# Fitting a nanobody to a Streptomyces DUF6907 protein

A tryptophan sits in a loop of our target, a DUF6907 domain-containing protein from Streptomyces. Around it lie strands and a helical stretch that mix greasy side chains with charged ones. What should a nanobody offer such a surface? Every structure and binding effect here comes from computation rather than measurement, and could be mistaken.

The target sequence, possibly one domain of the protein: MSARTVTVHTVDHGDVTIPEPSWCVEEHTFEAYRVDIQHTGPDLVLTVPAEGDVVPVFTAAIVKRPFSPQDPRTLVQLEVDEWRSFDAAGLDALAASLVEHAATLRKLARELSVLQEADQ

The starting nanobody: QVQLQESGGGLVQPGGSLRLSCAASGSDASSLTMGWYRQPPGKQREWVATILPLGGALYADSVKGRFAISRDNAKNTVYLQMNDLKPEDTAVYYCNAWIGKEKSWGQGTQVTVSS

Structure prediction before any mutation:
Amino acid sequence: MSARTVTVHTVDHGDVTIPEPSWCVEEHTFEAYRVDIQHTGPDLVLTVPAEGDVVPVFTAAIVKRPFSPQDPRTLVQLEVDEWRSFDAAGLDALAASLVEHAATLRKLARELSVLQEADQ
Amino acid sequence: QVQLQESGGGLVQPGGSLRLSCAASGSDASSLTMGWYRQPPGKQREWVATILPLGGALYADSVKGRFAISRDNAKNTVYLQMNDLKPEDTAVYYCNAWIGKEKSWGQGTQVTVSS
Repeated sequence: MSARTVTVHTVDHGDVTIPEPSWCVEEHTFEAYRVDIQHTGPDLVLTVPAEGDVVPVFTAAIVKRPFSPQDPRTLVQLEVDEWRSFDAAGLDALAASLVEHAATLRKLARELSVLQEADQ
Repeated sequence: QVQLQESGGGLVQPGGSLRLSCAASGSDASSLTMGWYRQPPGKQREWVATILPLGGALYADSVKGRFAISRDNAKNTVYLQMNDLKPEDTAVYYCNAWIGKEKSWGQGTQVTVSS
């Protein structure tokens, strides 16, 4: 796969040309600050039954902020902040969902390891 | 974008069985969370069953033990086997699929359980 690049117009550093990972679905046109440039992959939504419906419990996406002072590596971001209420049957159903989701997260961790090696 | 088409609804006596099908087209549905909801007459749509991408099946309490959700990836189709049907199961049954954070819906199939 040939390397693709993207040029992002930033206020603080002008036009910045960077590699575009194949997994990125962001449309990069403008950022105020170079440090905020982020590549983001598609959302992976892990659902559970709760409160009479099926709802997201985790939303995961592959990300990279190449100029981040904290961590410029390829990572996975995960959203987990929703409060929900369960009765006993609901907790049993939640547990069944989480068993499958654990397998999904382990697969994602293996994929992330490959991407992090490619960063080097 | 996925298109969903339900089929298999009809009129059945109490205690009978029906099998609903949800055929997906326009995209491979084998890795999607898919499920069934129903809307009884004069009531809000309620969740019935879900099949997760790795095959995990989840059921609402009202149908547990009587309904079974399954998937045939070769046919890109999800099924709902409904056994021991009761008048309370009368509803329009809808299939759905999660595409990212959005749900895609079929048009529904009527199930009527009546003497």

Numbering runs sequentially along each chain, with no antibody scheme. Mutations always belong to the binder, whose three variable loops are CDR1, CDR2 and CDR3. Each mutant is built on and compared with the working design, the best so far. We begin with a nanobody that has no reliable modelled position on the target.

## 1. Gly100Trp

Is the binder predicted to bind better with Gly100Trp? No, about the same. The new CDR3 ring touches the target's Val25, but that small hydrophobic contact apparently adds little. We keep the starting design.

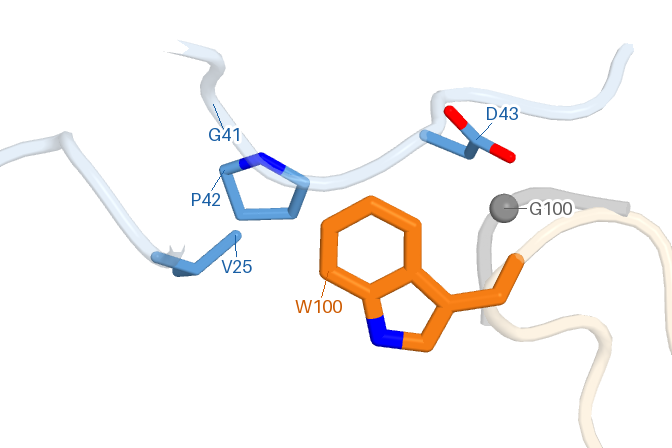
Gly100Trp near target Val25 and Pro42, with the old binder overlaid on the new pose; close-ups show old side chains gray, new ones orange and target residues blue. The close-ups each come from a single predicted structure, whose polar contacts are dashed; the text follows the consensus of the predictions, so the two can differ.

## 2. Leu58Phe

Would Leu58Phe hurt the binder's predicted grip? No, it would improve it. A pose emerges in which this CDR2 phenylalanine rests against the target's Pro49, Ala93, Ala96 and Ser97. Such small side chains plausibly leave room for a flat ring to settle. This mutant becomes the working design.

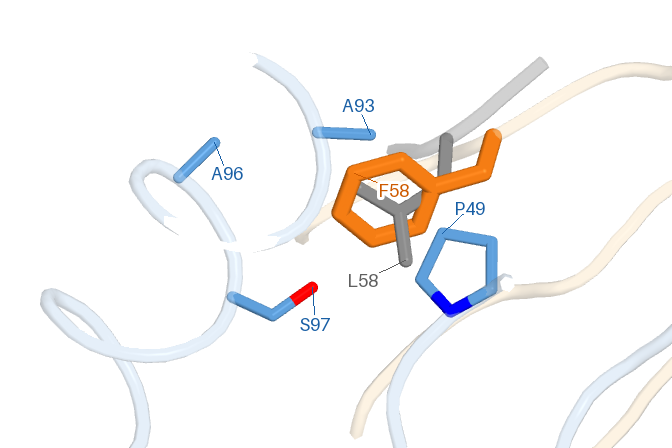
Leu58Phe with target Pro49, Ala93, Ala96 and Ser97.

## 3. Pro53Asn/Trp98Ile

Does Pro53Asn/Trp98Ile weaken or strengthen predicted binding? It weakens it greatly, leaving no dependable pose. In the working design, CDR3's Trp98 covers the target's strand residues Val45, Thr47, Val54, Val55 and Pro56, while CDR2's Pro53 only grazes target Glu100. Isoleucine may be too small for that patch, though losing proline's stiffness could also matter. We keep neither mutation.

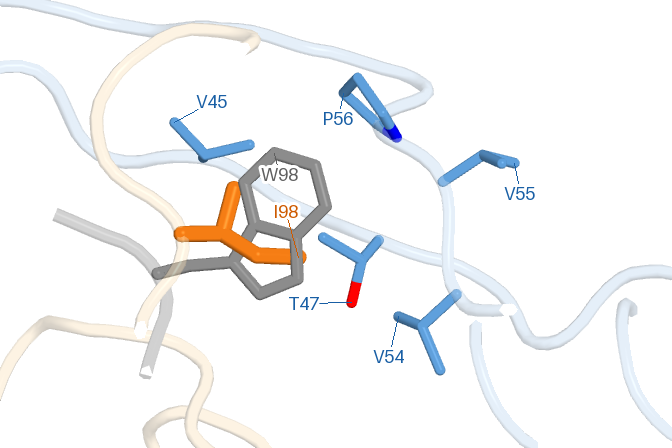
Trp98Ile with target Val45, Thr47, Val54 and Pro56.

## 4. Leu54Tyr/Gly56Leu

What does Leu54Tyr/Gly56Leu do to predicted affinity? It leaves it about the same. Both CDR2 positions keep their backbone hydrogen bonds to the target's Glu100. Tyrosine trades target Ala103 for Thr104, and leucine adds contact with target Ala96 and Glu100. Meanwhile, binder Phe58 loses that same Ala96, and framework Trp47 loses target Pro49. Gains and losses seem to cancel, so the working design stays.

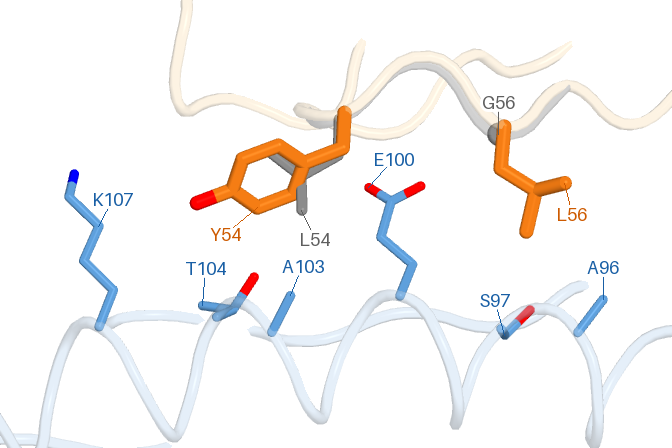
Leu54Tyr/Gly56Leu with target Ala96, Glu100 and Thr104.

## 5. Leu52Phe/Lys101His

How would Leu52Phe/Lys101His change the modelled interaction? It would weaken it sharply, and the pose becomes uncertain. CDR2's Leu52 normally lies against the target's Ser97, Glu100 and His101, where a ring may fit poorly. CDR3's Lys101 touches target Thr59 and forms a salt bridge with Glu79, which a shorter, mostly neutral histidine is unlikely to preserve. Either could explain the loss, and both are dropped.

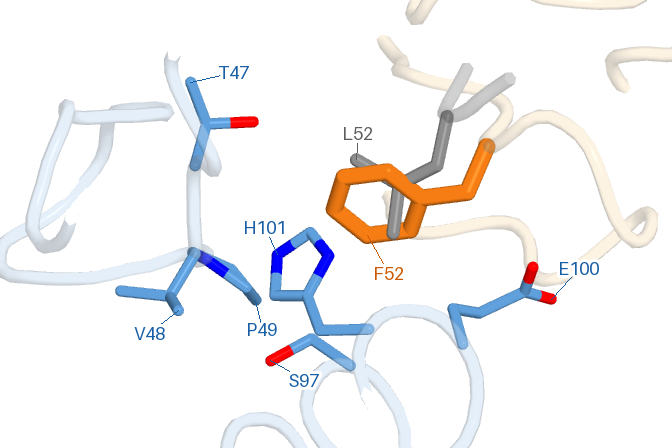
Leu52Phe with target Ser97, Glu100 and His101.

## 6. Asp28Trp/Leu54Tyr/Phe58Leu/Trp98Phe

What does Asp28Trp/Leu54Tyr/Phe58Leu/Trp98Phe do to binding? It is predicted to enhance it, and the binder shifts on the target.

In CDR1, where Asp28 has no lasting partner, tryptophan reaches the target's Trp23, Val25 and Pro42, a fitting hydrophobic setting. Binder Tyr54 lies along the target's helix at Thr104, Lys107 and Leu108, with a backbone hydrogen bond to Lys107 and another hydrogen bond to Glu111. Binder Leu58 meets target Ser97 and Glu100, and binder Phe98 covers most of the tryptophan's former patch.

The shift also brings binder Ser31 against target Pro42 and lets binder Thr33 hydrogen-bond to the backbone of target Val45. Some contacts go, including binder Gly56's bond to target Glu100. No single mutation can claim the gain, and all four enter the working design.

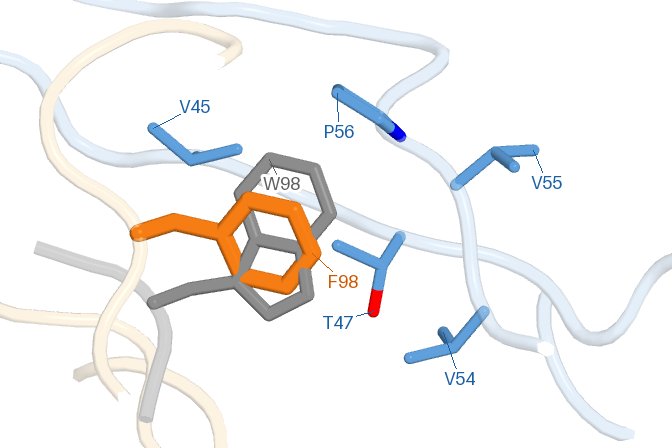
Trp98Phe with target Val45, Thr47, Val54 and Pro56.

## 7. Ser31Ala/Gly100Ser

Is binding expected to be better with Ser31Ala/Gly100Ser? No, about the same. Alanine touches the target's Pro42 as serine does, suggesting that the hydroxyl is dispensable there. Binder Ser100 adds a hydrogen bond to target Asp43 without evident benefit, perhaps because water serves that aspartate equally well. The working design is unchanged.

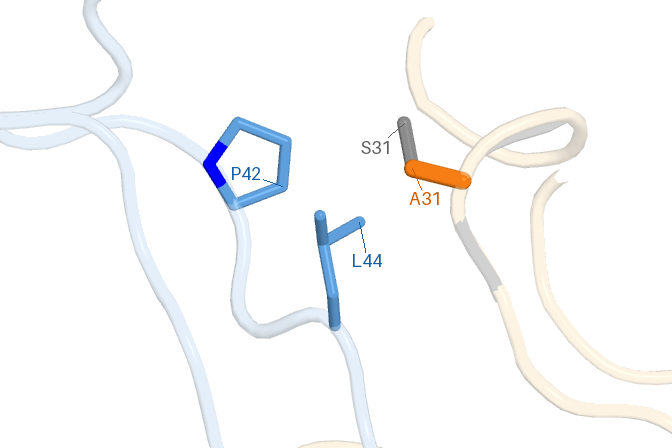
Ser31Ala with target Pro42 and Leu44.

## 8. Trp28Asp/Thr33Val/Tyr54Leu/Phe98Trp

Would Trp28Asp/Thr33Val/Tyr54Leu/Phe98Trp hurt the modelled grip? Yes, severely, and no clear pose remains. Three mutations undo recent changes, removing the binder's rings at the target's Trp23 loop and helix and enlarging the one on its strands. Valine also lacks the hydroxyl that Thr33 can offer the backbone of target Val45. We cannot divide the blame, and we discard the set.

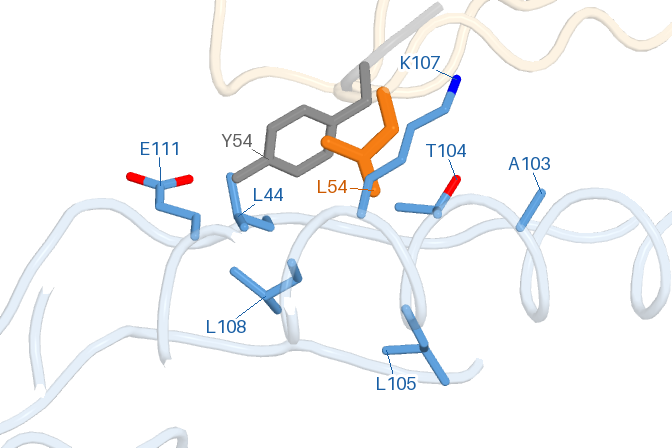
Tyr54Leu overlaid on the working design's pose, with target Thr104, Lys107, Leu108 and Glu111.

## 9. Ser31Phe/Leu58Tyr/Phe98Met/Lys101Tyr

Does Ser31Phe/Leu58Tyr/Phe98Met/Lys101Tyr strengthen or weaken binding? The prediction is far weaker, with no trustworthy placement. In the current pose, binder Lys101 pairs with the target's Glu79 and Asp81, and tyrosine cannot supply that charge. Methionine puts a flexible chain on the target's Val45 patch, while the rings at binder positions 31 and 58 may crowd their neighbors. None is carried forward.

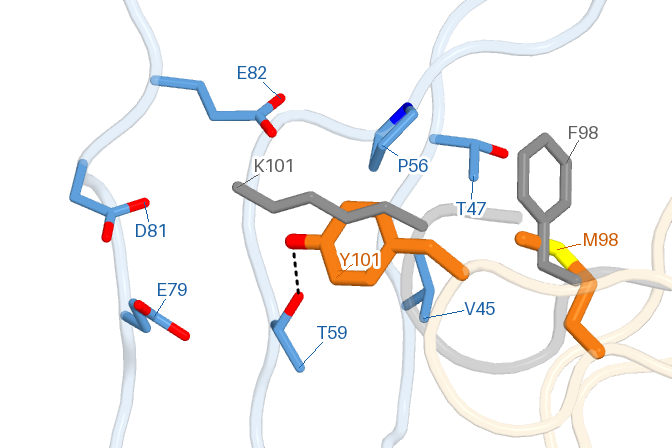
Lys101Tyr and Phe98Met with target Val45, Pro56, Glu79 and Asp81.

## 10. Tyr54Gln

What does Tyr54Gln do to computed affinity? It reduces it drastically, and the binder no longer settles in a definite place. This time one mutation is responsible. Glutamine can make hydrogen bonds, but it probably lacks both the reach to target Glu111 and the broad face that covers Thr104, Lys107 and Leu108. Tyr54 stays.

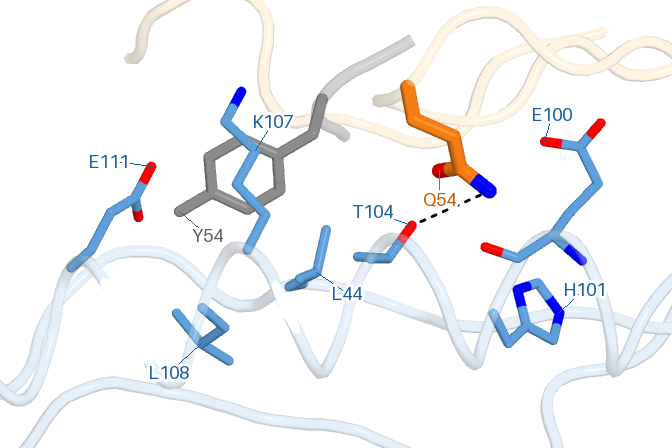
Tyr54Gln with target Thr104, Lys107, Leu108 and Glu111.

## 11. Trp28Asp/Thr50Val/Tyr54Phe/Lys103Arg

How would Trp28Asp/Thr50Val/Tyr54Phe/Lys103Arg change the interaction? It is expected to weaken it, though a pose survives. Binder Asp28 gives up the contacts around target Trp23. Binder Phe54 still lies on the helix and touches target Leu44, but loses Leu108 and the bond to Glu111.

CDR2's Val50 gains contact with target Val54, and CDR3's Arg103 keeps the salt bridge to target Asp53 while bonding to Val54's backbone. These gains apparently fall short, so we keep the working design.

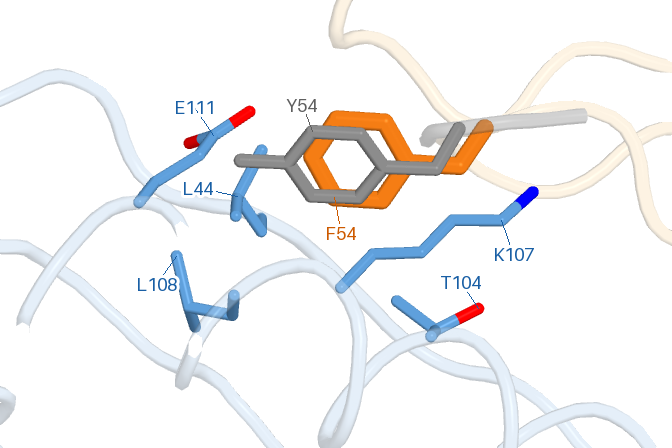
Tyr54Phe with target Leu44, Thr104, Lys107 and Glu111.

## 12. Trp28Phe/Ser31Ile/Leu52Asp/Phe98Trp

What does Trp28Phe/Ser31Ile/Leu52Asp/Phe98Trp do to predicted binding? It impairs it heavily, and the pose cannot be trusted. The mutant shrinks the ring by target Trp23, adds bulk by Pro42, puts a charge beside Leu46 and His101, and enlarges the ring over Val45. With so much altered, the contacts identify no culprit. We set it aside.

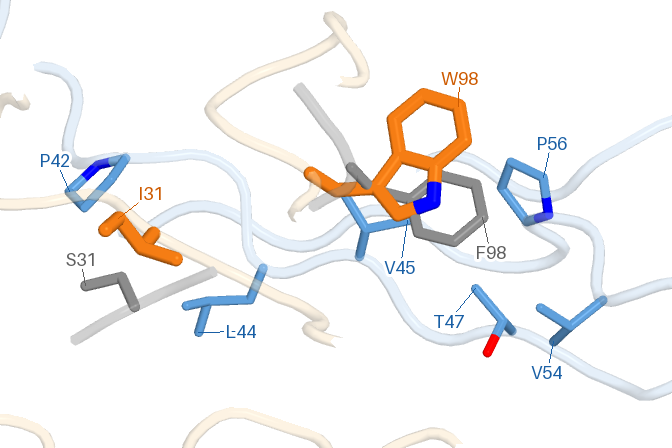
Phe98Trp and Ser31Ile overlaid on the working design's pose, with target Pro42, Val45, Val54 and Pro56.

## 13. Ala57Pro/Lys101Trp

Does the binder bind better in the model with Ala57Pro/Lys101Trp? No, worse. Binder Trp101 spreads over the target from Pro56 to Thr59, touches Asp81 and hydrogen-bonds to Glu79, but the lysine's salt bridges are gone. Binder Lys103 also loses its bridge to target Asp53, and CDR2's Pro57 loses alanine's faint touch on target Glu100. Extra surface seems a poor substitute for paired charges, although the proline may share the blame. Neither is kept.

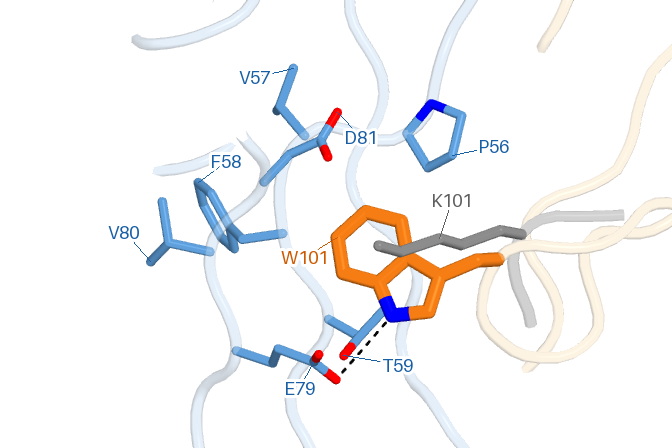
Lys101Trp with target Pro56, Thr59, Glu79 and Asp81.

## 14. Ser31Asn/Tyr54Asn/Leu58Pro/Phe98Tyr

Would Ser31Asn/Tyr54Asn/Leu58Pro/Phe98Tyr hurt the expected grip? Yes, greatly, leaving the binder's position unresolved. Asn54 is a natural suspect, since the similar glutamine alone is so costly against the target's helix. Proline may also distort the binder's backbone, Tyr98 brings a hydroxyl to a largely greasy target patch, and Asn31 adds polar bulk by target Pro42. The working design stands.

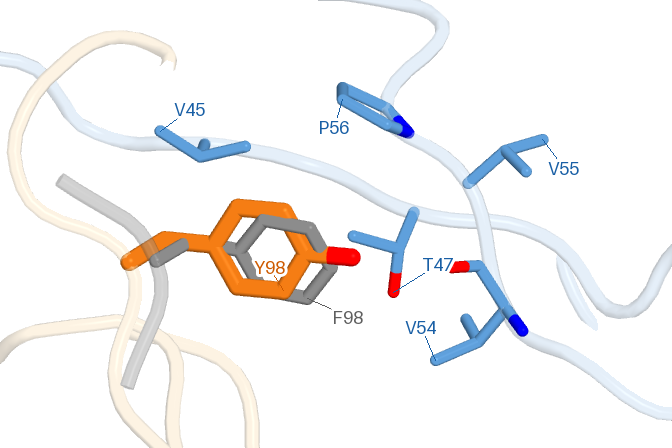
Phe98Tyr overlaid on the working design's pose, with target Val45, Thr47, Val54 and Pro56.

## 15. Pro53Tyr/Lys103Arg

Does Pro53Tyr/Lys103Arg weaken or strengthen modelled binding? It weakens it substantially, and no convincing pose is found. Arg103 keeps its bridge to target Asp53 in mutant 11, so suspicion falls on the tyrosine. Binder Pro53 nestles against target Leu44, where a large ring could crowd the interface or reshape CDR2. We drop both.

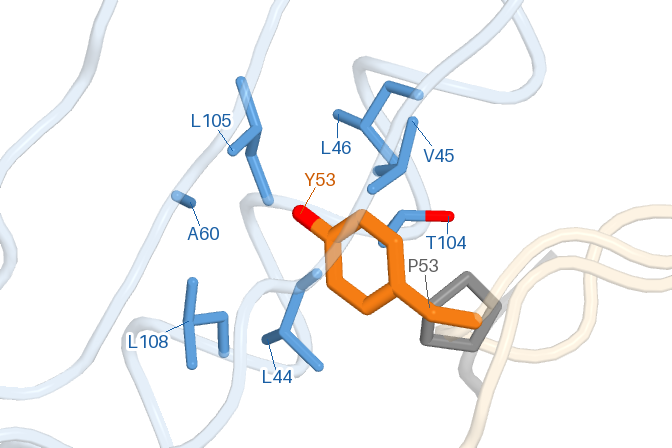
Pro53Tyr overlaid on the working design's pose, with target Leu44, Leu46 and Leu108.

## 16. Ser31Asp/Leu52Met

What does Ser31Asp/Leu52Met do to predicted affinity? It reduces it, and the placement becomes doubtful. Aspartate puts a charge by the target's Pro42, near its acidic Asp43. Methionine is longer than leucine and may sit less well against target Leu46 and His101. Their effects cannot be separated, and neither is retained.

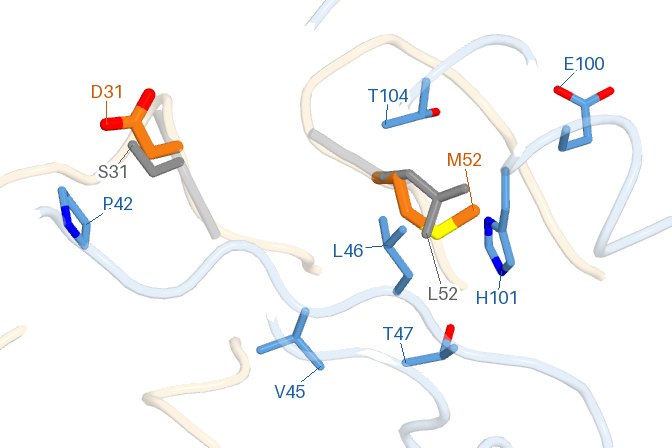
Leu52Met and Ser31Asp with target Pro42, Leu46 and His101.

## 17. Leu58Phe

How would Leu58Phe change the interaction now? It is predicted to weaken it sharply, with no secure pose left. The same mutation helps the starting design, but the binder has since shifted. Its Leu58 now lies against target Ser97 and Glu100, where a ring may no longer have room. A mutation's value depends on its surroundings, and here we keep leucine.

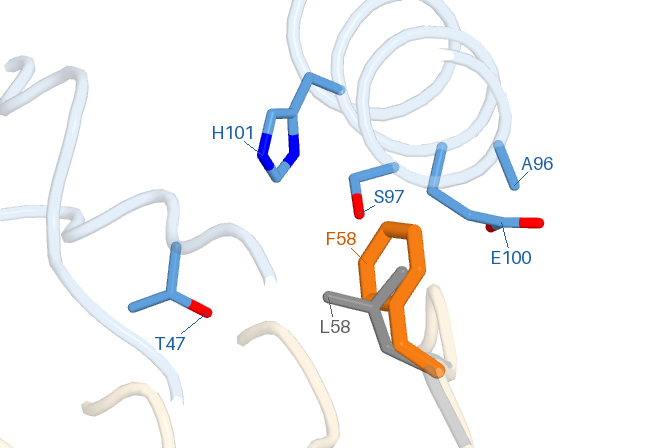
Leu58Phe overlaid on the working design's pose, with target Ser97, Glu100 and His101.

## 18. Tyr54Glu

What does Tyr54Glu do to computed binding? It impairs it severely, and the pose loses definition. Glutamate might pair with the target's Lys107, but it also approaches the like-charged Glu111. Since neutral glutamine fares poorly too, the missing ring is the simpler explanation. We retain tyrosine.

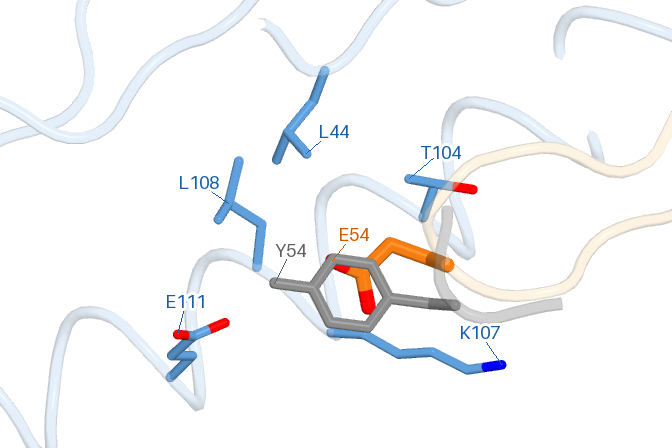
Tyr54Glu overlaid on the working design's pose, with target Lys107, Leu108 and Glu111.

## 19. Leu52Asp/Ile99Val

Is the binder predicted to bind better with Leu52Asp/Ile99Val? Yes, far better. Binder Asp52 keeps contact with target Leu46 and exchanges His101 for Thr104, to which it forms a hydrogen bond that leucine's side chain cannot. Binder Tyr54 gains target Leu44, while binder Lys101 loses its bridge to target Asp81.

CDR3's position 99 has no lasting target contact before or after, making aspartate the likelier cause, though valine could act through the loop's shape. Asp52 also appears in mutant 12, so its benefit probably depends on its companions. Both mutations join the working design.

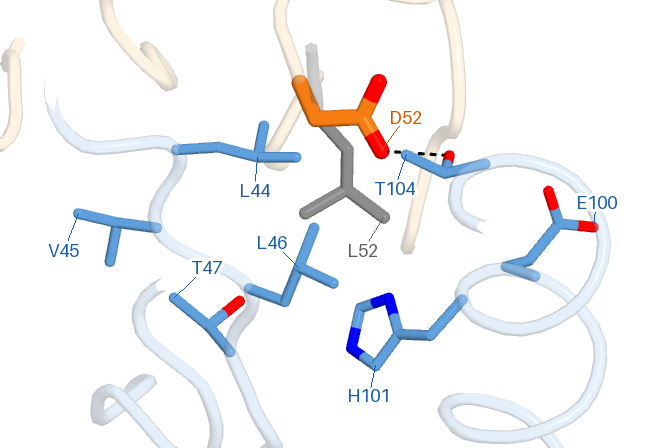
Leu52Asp with target Leu46, His101 and Thr104.

## What the predictions favor

Mutant 19 is the best design overall, with a confidently modelled interface and far better predicted binding than the start. It carries Asp28Trp/Leu52Asp/Leu54Tyr/Trp98Phe/Ile99Val.

Its sequence: QVQLQESGGGLVQPGGSLRLSCAASGSWASSLTMGWYRQPPGKQREWVATIDPYGGALYADSVKGRFAISRDNAKNTVYLQMNDLKPEDTAVYYCNAFVGKEKSWGQGTQVTVSS

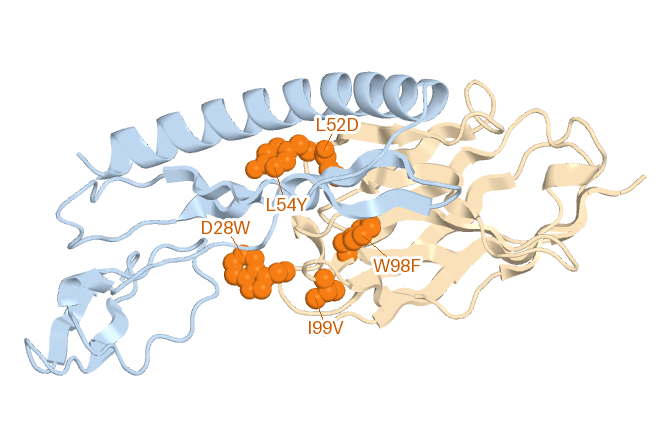
The whole final complex, with the target pale blue, the binder pale orange and side chains that differ from the start as orange spheres.

The predictions favor three aromatic anchors on the binder. Tyr54 has the firmest support, laying its ring along the target's helix and hydrogen-bonding to Glu111. Phe98 covers the target's strands around Val45 and Pro56, and Trp28 meets the target's Trp23 loop, though neither is tested alone.

Between these anchors, compact binder residues are favored: Ser31 or alanine at target Pro42, Thr33 at the backbone of target Val45, Asp52 at target Thr104, Pro53 at target Leu44, and Leu58 at target Ser97 and Glu100. The target's Glu79 and Asp53 appear to want positive partners, supplied by binder Lys101 and Lys103. The unchanged framework contributes too, with Tyr37 hydrogen-bonding to target Asp53 and Trp47 lying against target Pro49, Asp53 and Val54.

In this pose, the predictions argue most clearly against replacing the binder's Tyr54 with glutamine or glutamate, or putting phenylalanine at position 58. More tentatively, because these changes come in combinations, they discourage bulk at binder positions 31, 52 and 53, and removing the positive charge at 101.